Nanobody side chains against a glycine-rich site on a Methylobacterium protein

A site rich in glycine, alanine and serine offers few large side chains to grip, so a binder has to make much of its contact with the backbone and with small, shallow features. That was the problem posed by the strands and loops of this target, a Methylobacterium protein of unassigned function, or possibly one domain of it. Nothing was measured in the lab: all structures and outcomes were computed.

Target sequence: MCHRLQILIALTLFAFPVQAAGPGRQATGIFERKEDGYEQGVVVKASGASGYVAEFSVGSRGCGGGVTMKGRSTGPRTILFSKTENGQTCRIMARYSPDLRSVALEEDGCLAWHGASCEFQGTLTRKGR

Starting nanobody (VHH): AVQLQASGGGFVQPGGSLRLSCAASGFTSPILEMGWFRQAPGKEREFVSAINIIGGRTYYADSVKGRFTISRDNSKNTVYLQMNSLRAEDTATYYCAALVRISSGLFGFEYYWGQGTQVTVSS

Backbone model:
């Protein structure tokens, strides 16, 4: 009595989560805020299919800083940038206006990348188109 | 070769005092700010205090306000951290840091880090 047990393996298709829809390619560009003796900037570039790289900067007579960070979208108009170095993590949340002409930056843990009297935090306006 | 030489760490009882110093040497570009960070085992490095070289304005983390005082020698390029009323949670490696302008433009700044000096607050 020879019964071959056929094990039917159901092939389940696992749908990997798609990264949250982001602000797209129009999030890229140069954004600045310039006031008397104080300026901030960010250059946002696409990196791969759905990622970003940004160069943040701040400068005044007695203070300055800069950091290049990788980012991922966290919502339709939001990107979270982060970098860890020397046991410290800098995070910058970028929140775009509906028309993508401005970006509000909020930082956490970035004091190793700029002096104490200046900050990356602020609302920056797209330079040029 | 640029150097930030930190000293003055040690063992102290709770409620005691220590004075850290940091001497900068070999810098050919202007130092804009000097300050202190600290890192306890298993924790991220955190800001402690800084002094802006232009104008002498001082900055403190909330956890050290009223207990720590940063100052600068008038002969420049040396800063001190007076640490009073020390607590067990102040136990950490303390790092001196300097913000330097290395060129014009938005990315013309660079941070330099010294070797750490150990502060241990224990009964």
């Amino acid at each position: 009595m020879c019964h071959r047990l056929q094990i039917l393996i159901a092939l389940t298709l696992f749908a990997f989560p798609v990264q949250a829809a982001g602000p797209g390619r129009q999030a890229t560009g140069i954004f600045e805020r310039k006031e008397d003796g104080y300026e901030q900037g960010v250059v946002v570039k696409a990196s791969g299919a759905s990622g970003y790289v940004a160069e943040f900067s701040v400068g005044s007579r007695g203070c300055g800083g800069g950091v290049t960070m990788k980012g991922r979208s966290t919502g339709p108009r939001t990107i979270l940038f982060s970098k860890t170095e020397n046991g410290q993590t800098c995070r910058i949340m970028a929140r775009y206006s509906p028309d993508l002409r401005s970006v509000a930056l909020e930082e956490d843990g970035c004091l190793a990348w700029h002096g104490a009297s200046c900050e990356f935090q602020g609302t920056l306006t797209r330079k040029g188109r | 070769a640029v150097q930030l030489q930190a000293s003055g760490g040690g063992f102290v009882q709770p409620g005691g005092s220590l004075r850290l110093s940091c001497a900068a040497s070999g810098f050919t570009s202007p130092i804009l700010e000097m300050g202190w960070f600290r890192q306890a085992p298993g924790k991220e490095r955190e800001f402690v205090s800084a002094i802006n070289i232009i104008g002498g304005r001082t900055y403190y983390a909330d956890s050290v306000k009223g207990r720590f005082t940063i100052s600068r020698d008038n002969s420049k390029n040396t800063v001190y951290l007076q640490m009073n009323s020390l607590r067990a949670e102040d136990t950490a490696t303390y790092y001196c840091a300097a913000l330097v302008r290395i060129s014009s433009g938005l990315f013309g700044f660079e941070y330099y880090w010294g070797q750490g000096t150990q502060v241990t607050v224990s009964s």

Each variant was made from the working design, meaning the best one so far, and was compared with it. All mutations were in the binder.

Predicted binding deteriorated after R101L+F109Q, both in CDR3. Binder F109 had rested on target G59, C63 and G64, while R101 had only grazed target S60. The variant could not be placed reliably on the target. Losing a flat ring over the glycines was a plausible cause, but the two mutations were not separated.

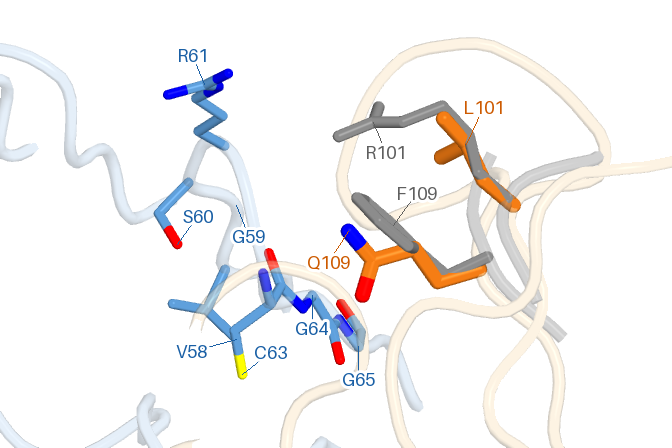
R101L+F109Q laid onto the earlier pose near target G59, S60, C63 and G64, with old side chains gray, new ones orange and target residues blue. The close-ups each come from a single predicted structure, whose polar contacts are dashed; the text follows the consensus of the predictions, so the two can differ.

With N52R in CDR2, the binder was predicted to hold the target more loosely. N52 had formed hydrogen bonds with target S117 and the backbone of target G62, and the variant had no dependable binding geometry. Arginine was probably too long for a spot where a short amide had bridged two loops.

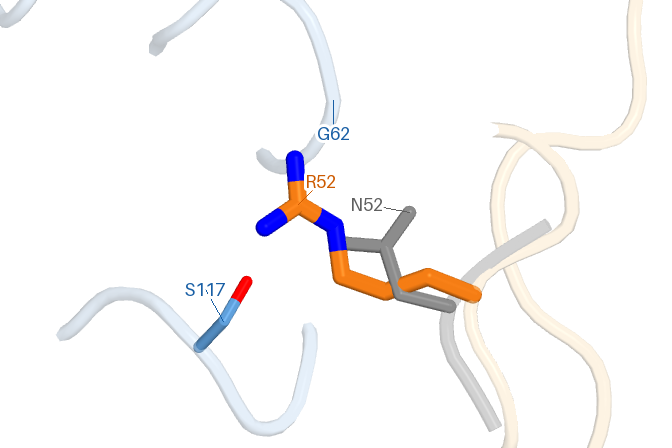
N52R beside target G62 and S117.

The Y59L variant, also in CDR2, lost predicted affinity. Tyrosine had covered target A116 and S117, whereas leucine reached only A116. Binder L106 also lost contact with target E39, although binder R45 picked up target Q88. The smaller, branched side chain seemed to cover this loop less well than a ring.

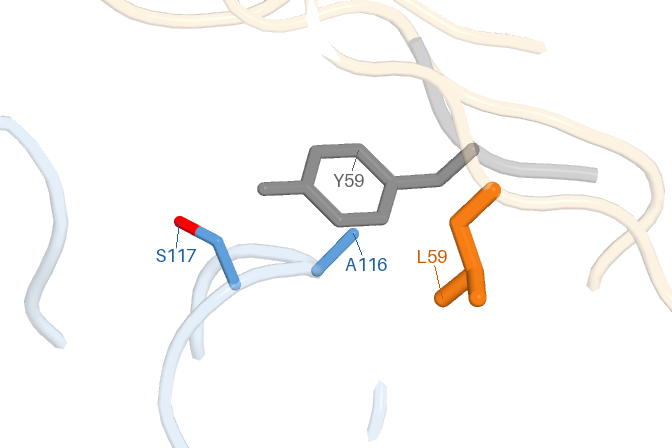
Y59L beside target A116 and S117.

Modelled binding improved after G55D in CDR2, and this variant became the working design. Neither glycine nor aspartate made a lasting contact with the target. Elsewhere, binder L106 gained target V58 and binder I54 eased away from target R61, shifts that did not clearly explain the gain.

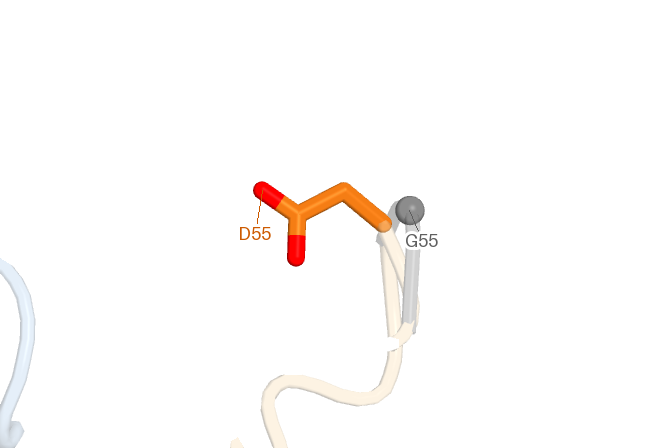
G55D, with no target residue close enough to be drawn.

Carrying I54D, the binder was expected to bind about as before, and the mutation was not kept. This CDR2 isoleucine now only brushed target R61 and G62, and aspartate made no steady contact, even with that arginine. The position apparently contributed little.

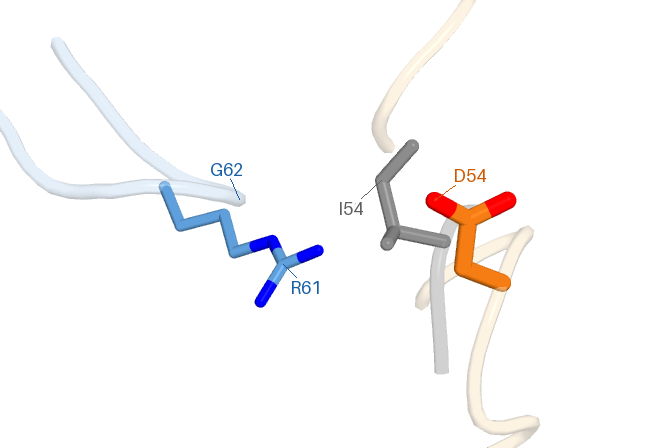
I54D near target R61 and G62.

The S29F+L106H variant gained predicted affinity, and both mutations were carried forward. Position 29 in CDR1 had no steady target contact before or after. In CDR3, L106 had lain against target E39, S57 and V58, while histidine settled on S57 and hydrogen-bonded to it. Binder F107 exchanged target S57 for G66. A polar partner for the serine may have helped, but neither mutation was tested alone.

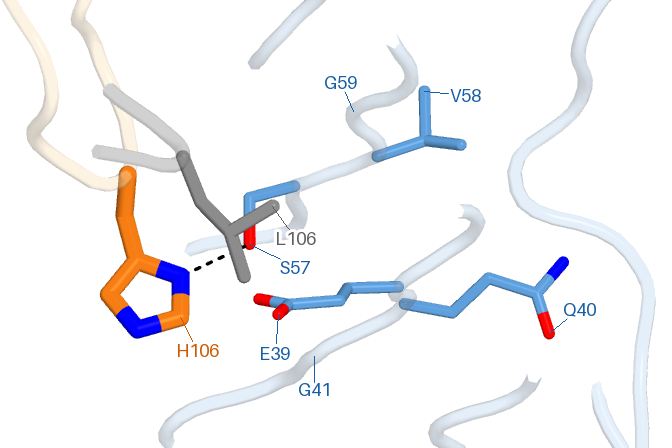
L106H near target E39, S57 and V58.

Computed binding deteriorated sharply after F109L. Phenylalanine had spanned target G59, C63, G64 and G65, and leucine retained only G64. Binder H106 lost its hold on target S57, hydrogen bond included, and binder F107 slid from target G66 back to S57. Glycines leave a strand's backbone exposed, which probably suited an aromatic face better than a branched chain.

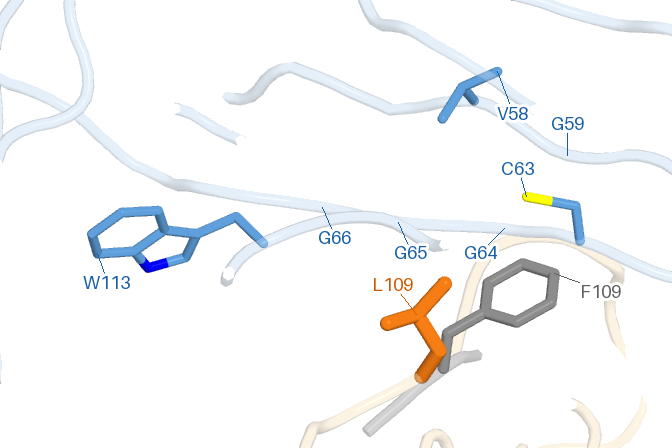
F109L over target G59, C63, G64 and G65.

With F107N in CDR3, the binder was predicted to bind much as before, so the working design stood. Phenylalanine had touched target E55, G66 and V67. Asparagine found no stable partner, and the hydrogen bond from binder H106 to target S57 disappeared as well. Neither that bond nor the ring's packing appeared essential.

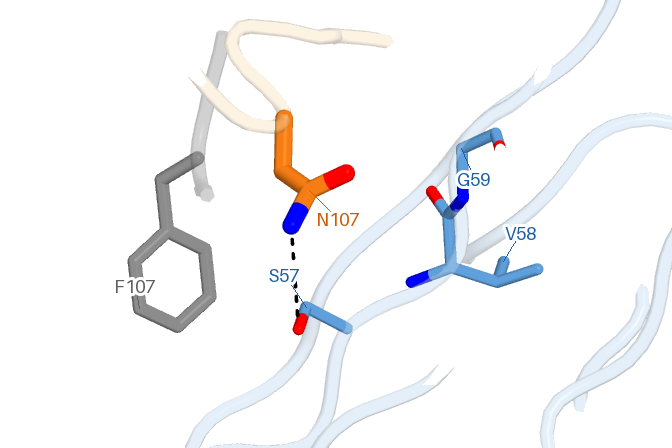
F107N near target S57, V58 and G59, with the old binder laid onto the new pose.

The N52D+Y59F variant lost modelled affinity. Binder N52 had hydrogen-bonded to the backbone of target G62, which aspartate scarcely reached, while F59 preserved the tyrosine's contacts with target A116 and S117. This pointed toward position 52, since aspartate lacks the amide's hydrogen-bond donor, but a cost from removing the tyrosine hydroxyl could not be excluded.

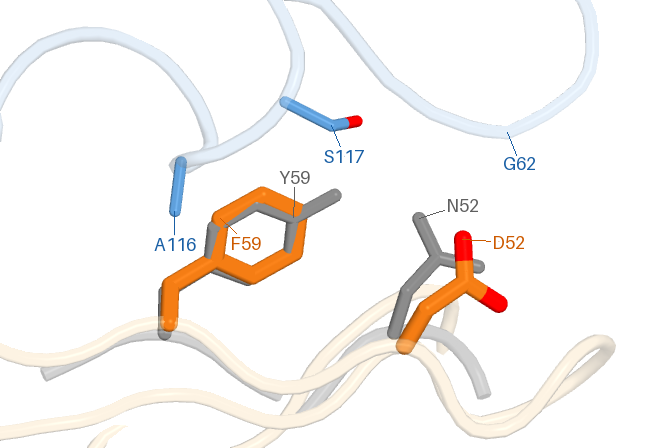
N52D+Y59F beside target G62, A116 and S117.

Predicted binding fell steeply after E33T+Y111R. In CDR1, E33 had sat against target G115 and A116 and hydrogen-bonded to the A116 backbone. In CDR3, Y111 had rested on target A112, W113 and H114, with hydrogen bonds to the backbone of H114 and G115. Both holds on this loop were altered together, and the variant gave no trustworthy pose from which to apportion the loss.

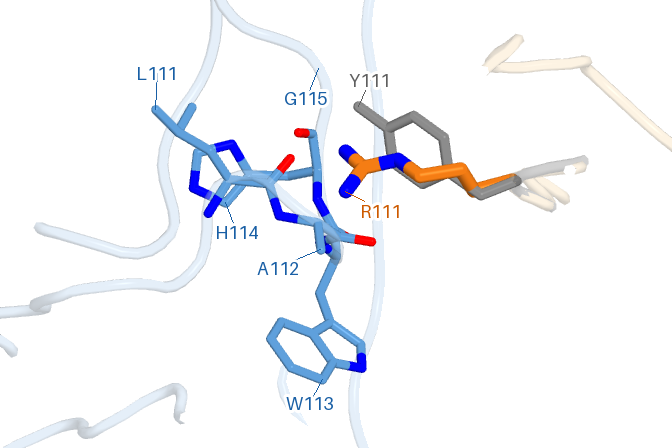
Y111R laid onto the earlier pose near target A112, W113, H114 and G115.

With Y111F, the binder was predicted to bind more tightly, and the mutation joined the working design. The ring stayed against target A112, W113 and H114, while the backbone hydrogen bonds were lost. Binder F107 left target E55 and gained S57 and V58, and binder H106 let go of S57. The hydroxyl's bonds may not have repaid the cost of shedding water, or the gain may have come from the rearrangement of CDR3.

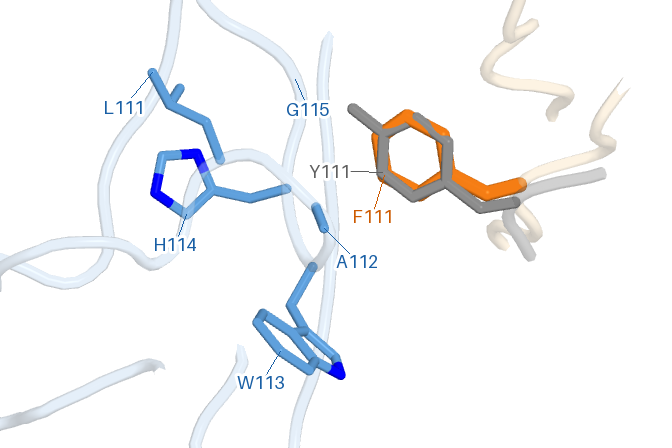
Y111F beside target A112, W113, H114 and G115.

The F111I variant roughly kept its predicted affinity and was not adopted. Isoleucine still met target W113 and H114 but gave up A112. Nonpolar bulk therefore seemed sufficient here, even without a ring.

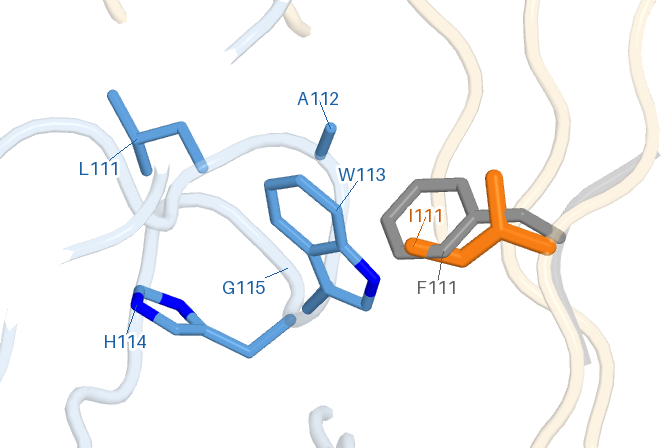
F111I beside target A112, W113 and H114.

Modelled binding deteriorated greatly after Y59D+F109L. Binder Y59 had covered target A116 and S117, and F109 had covered target G59, C63 and G64. Without these rings, no reliable complex emerged. F109L alone had already been very costly in an earlier working design, so the aspartate's share remained unknown.

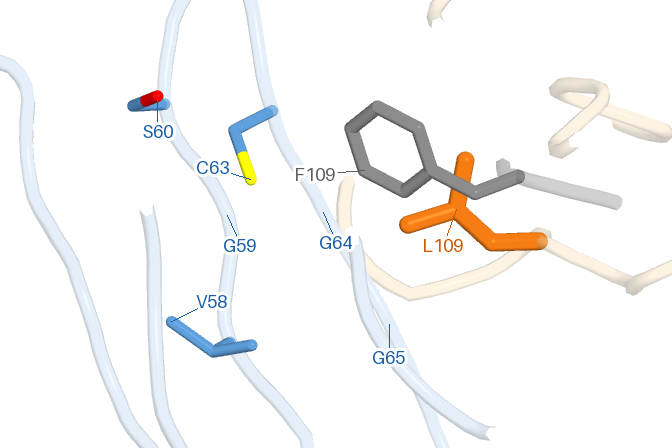
F109L near target G59, C63 and G64.

With F109Y, the binder was expected to hold the target about as well as before, and phenylalanine stayed in the working design. Tyrosine kept target G59, C63 and G64 and added G65, while binder I54 gained target G62. The extra contacts brought no clear benefit, but the contrast with leucine supported a need for an aromatic ring.

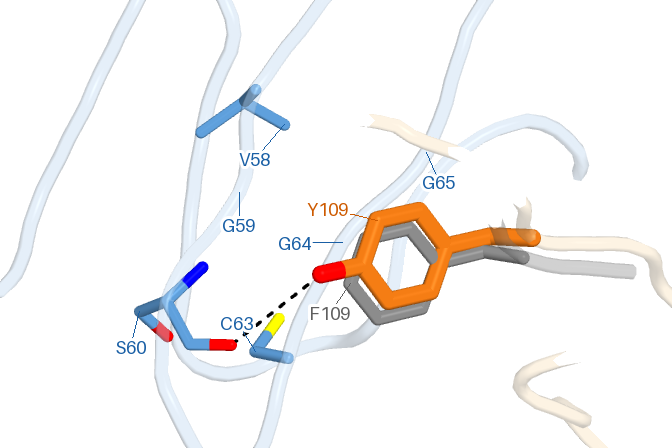
F109Y over target G59, C63, G64 and G65.

The E33S variant lost much of its predicted affinity. Glutamate had lain along target G115 and A116 and hydrogen-bonded to the A116 backbone, and with serine the binder's placement became uncertain. Serine was probably too short to make that bond, a limitation that threonine in the earlier pair would have shared.

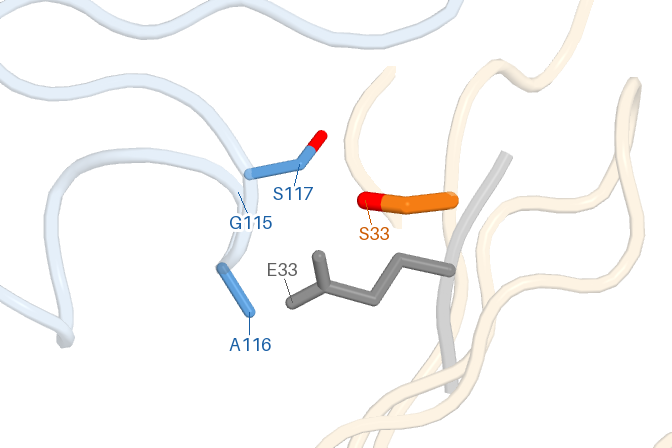
E33S beside target G115, A116 and S117.

The best design overall carried S29F+G55D+L106H+Y111F. It ranked far above the start in predicted binding, and its interface was modelled with confidence.

Final sequence: AVQLQASGGGFVQPGGSLRLSCAASGFTFPILEMGWFRQAPGKEREFVSAINIIDGRTYYADSVKGRFTISRDNSKNTVYLQMNSLRAEDTATYYCAALVRISSGHFGFEFYWGQGTQVTVSS

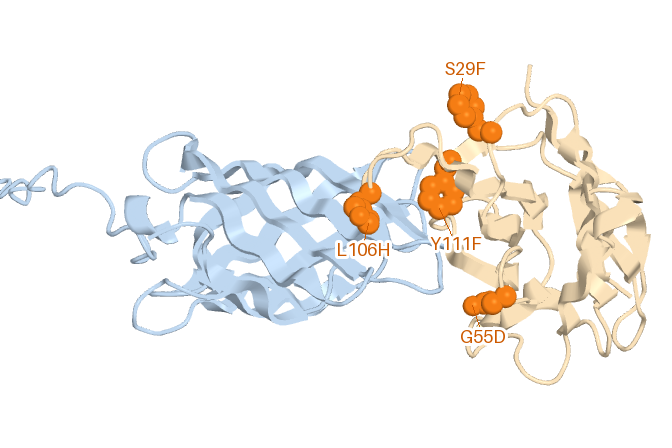
The whole final complex, with the target pale blue, the binder pale orange and the side chains that differ from the start as orange spheres.

The predictions favored a binder that laid broad side chains on the target's small residues and reached its backbone with well-placed polar groups. They favored phenylalanine or tyrosine at binder position 109, over target G59, C63 and G64, and glutamate at 33, against the backbone of target A116. Asparagine was preferred at 52, between target G62 and S117, and tyrosine at 59, over target A116 and S117. Position 111 did best with nonpolar phenylalanine or isoleucine against target W113 and H114. Binder framework residues F37, E44, R45, F47 and W113 also met the target but were never varied.

Binder positions 54 and 107 tolerated the polar replacements tried, while D55 and the pair F29 and H106 were favored for reasons the contacts left unsettled. The changes to avoid, according to the predictions, were above all leucine at 109 and a short side chain at 33, followed by arginine at 52 and leucine at 59.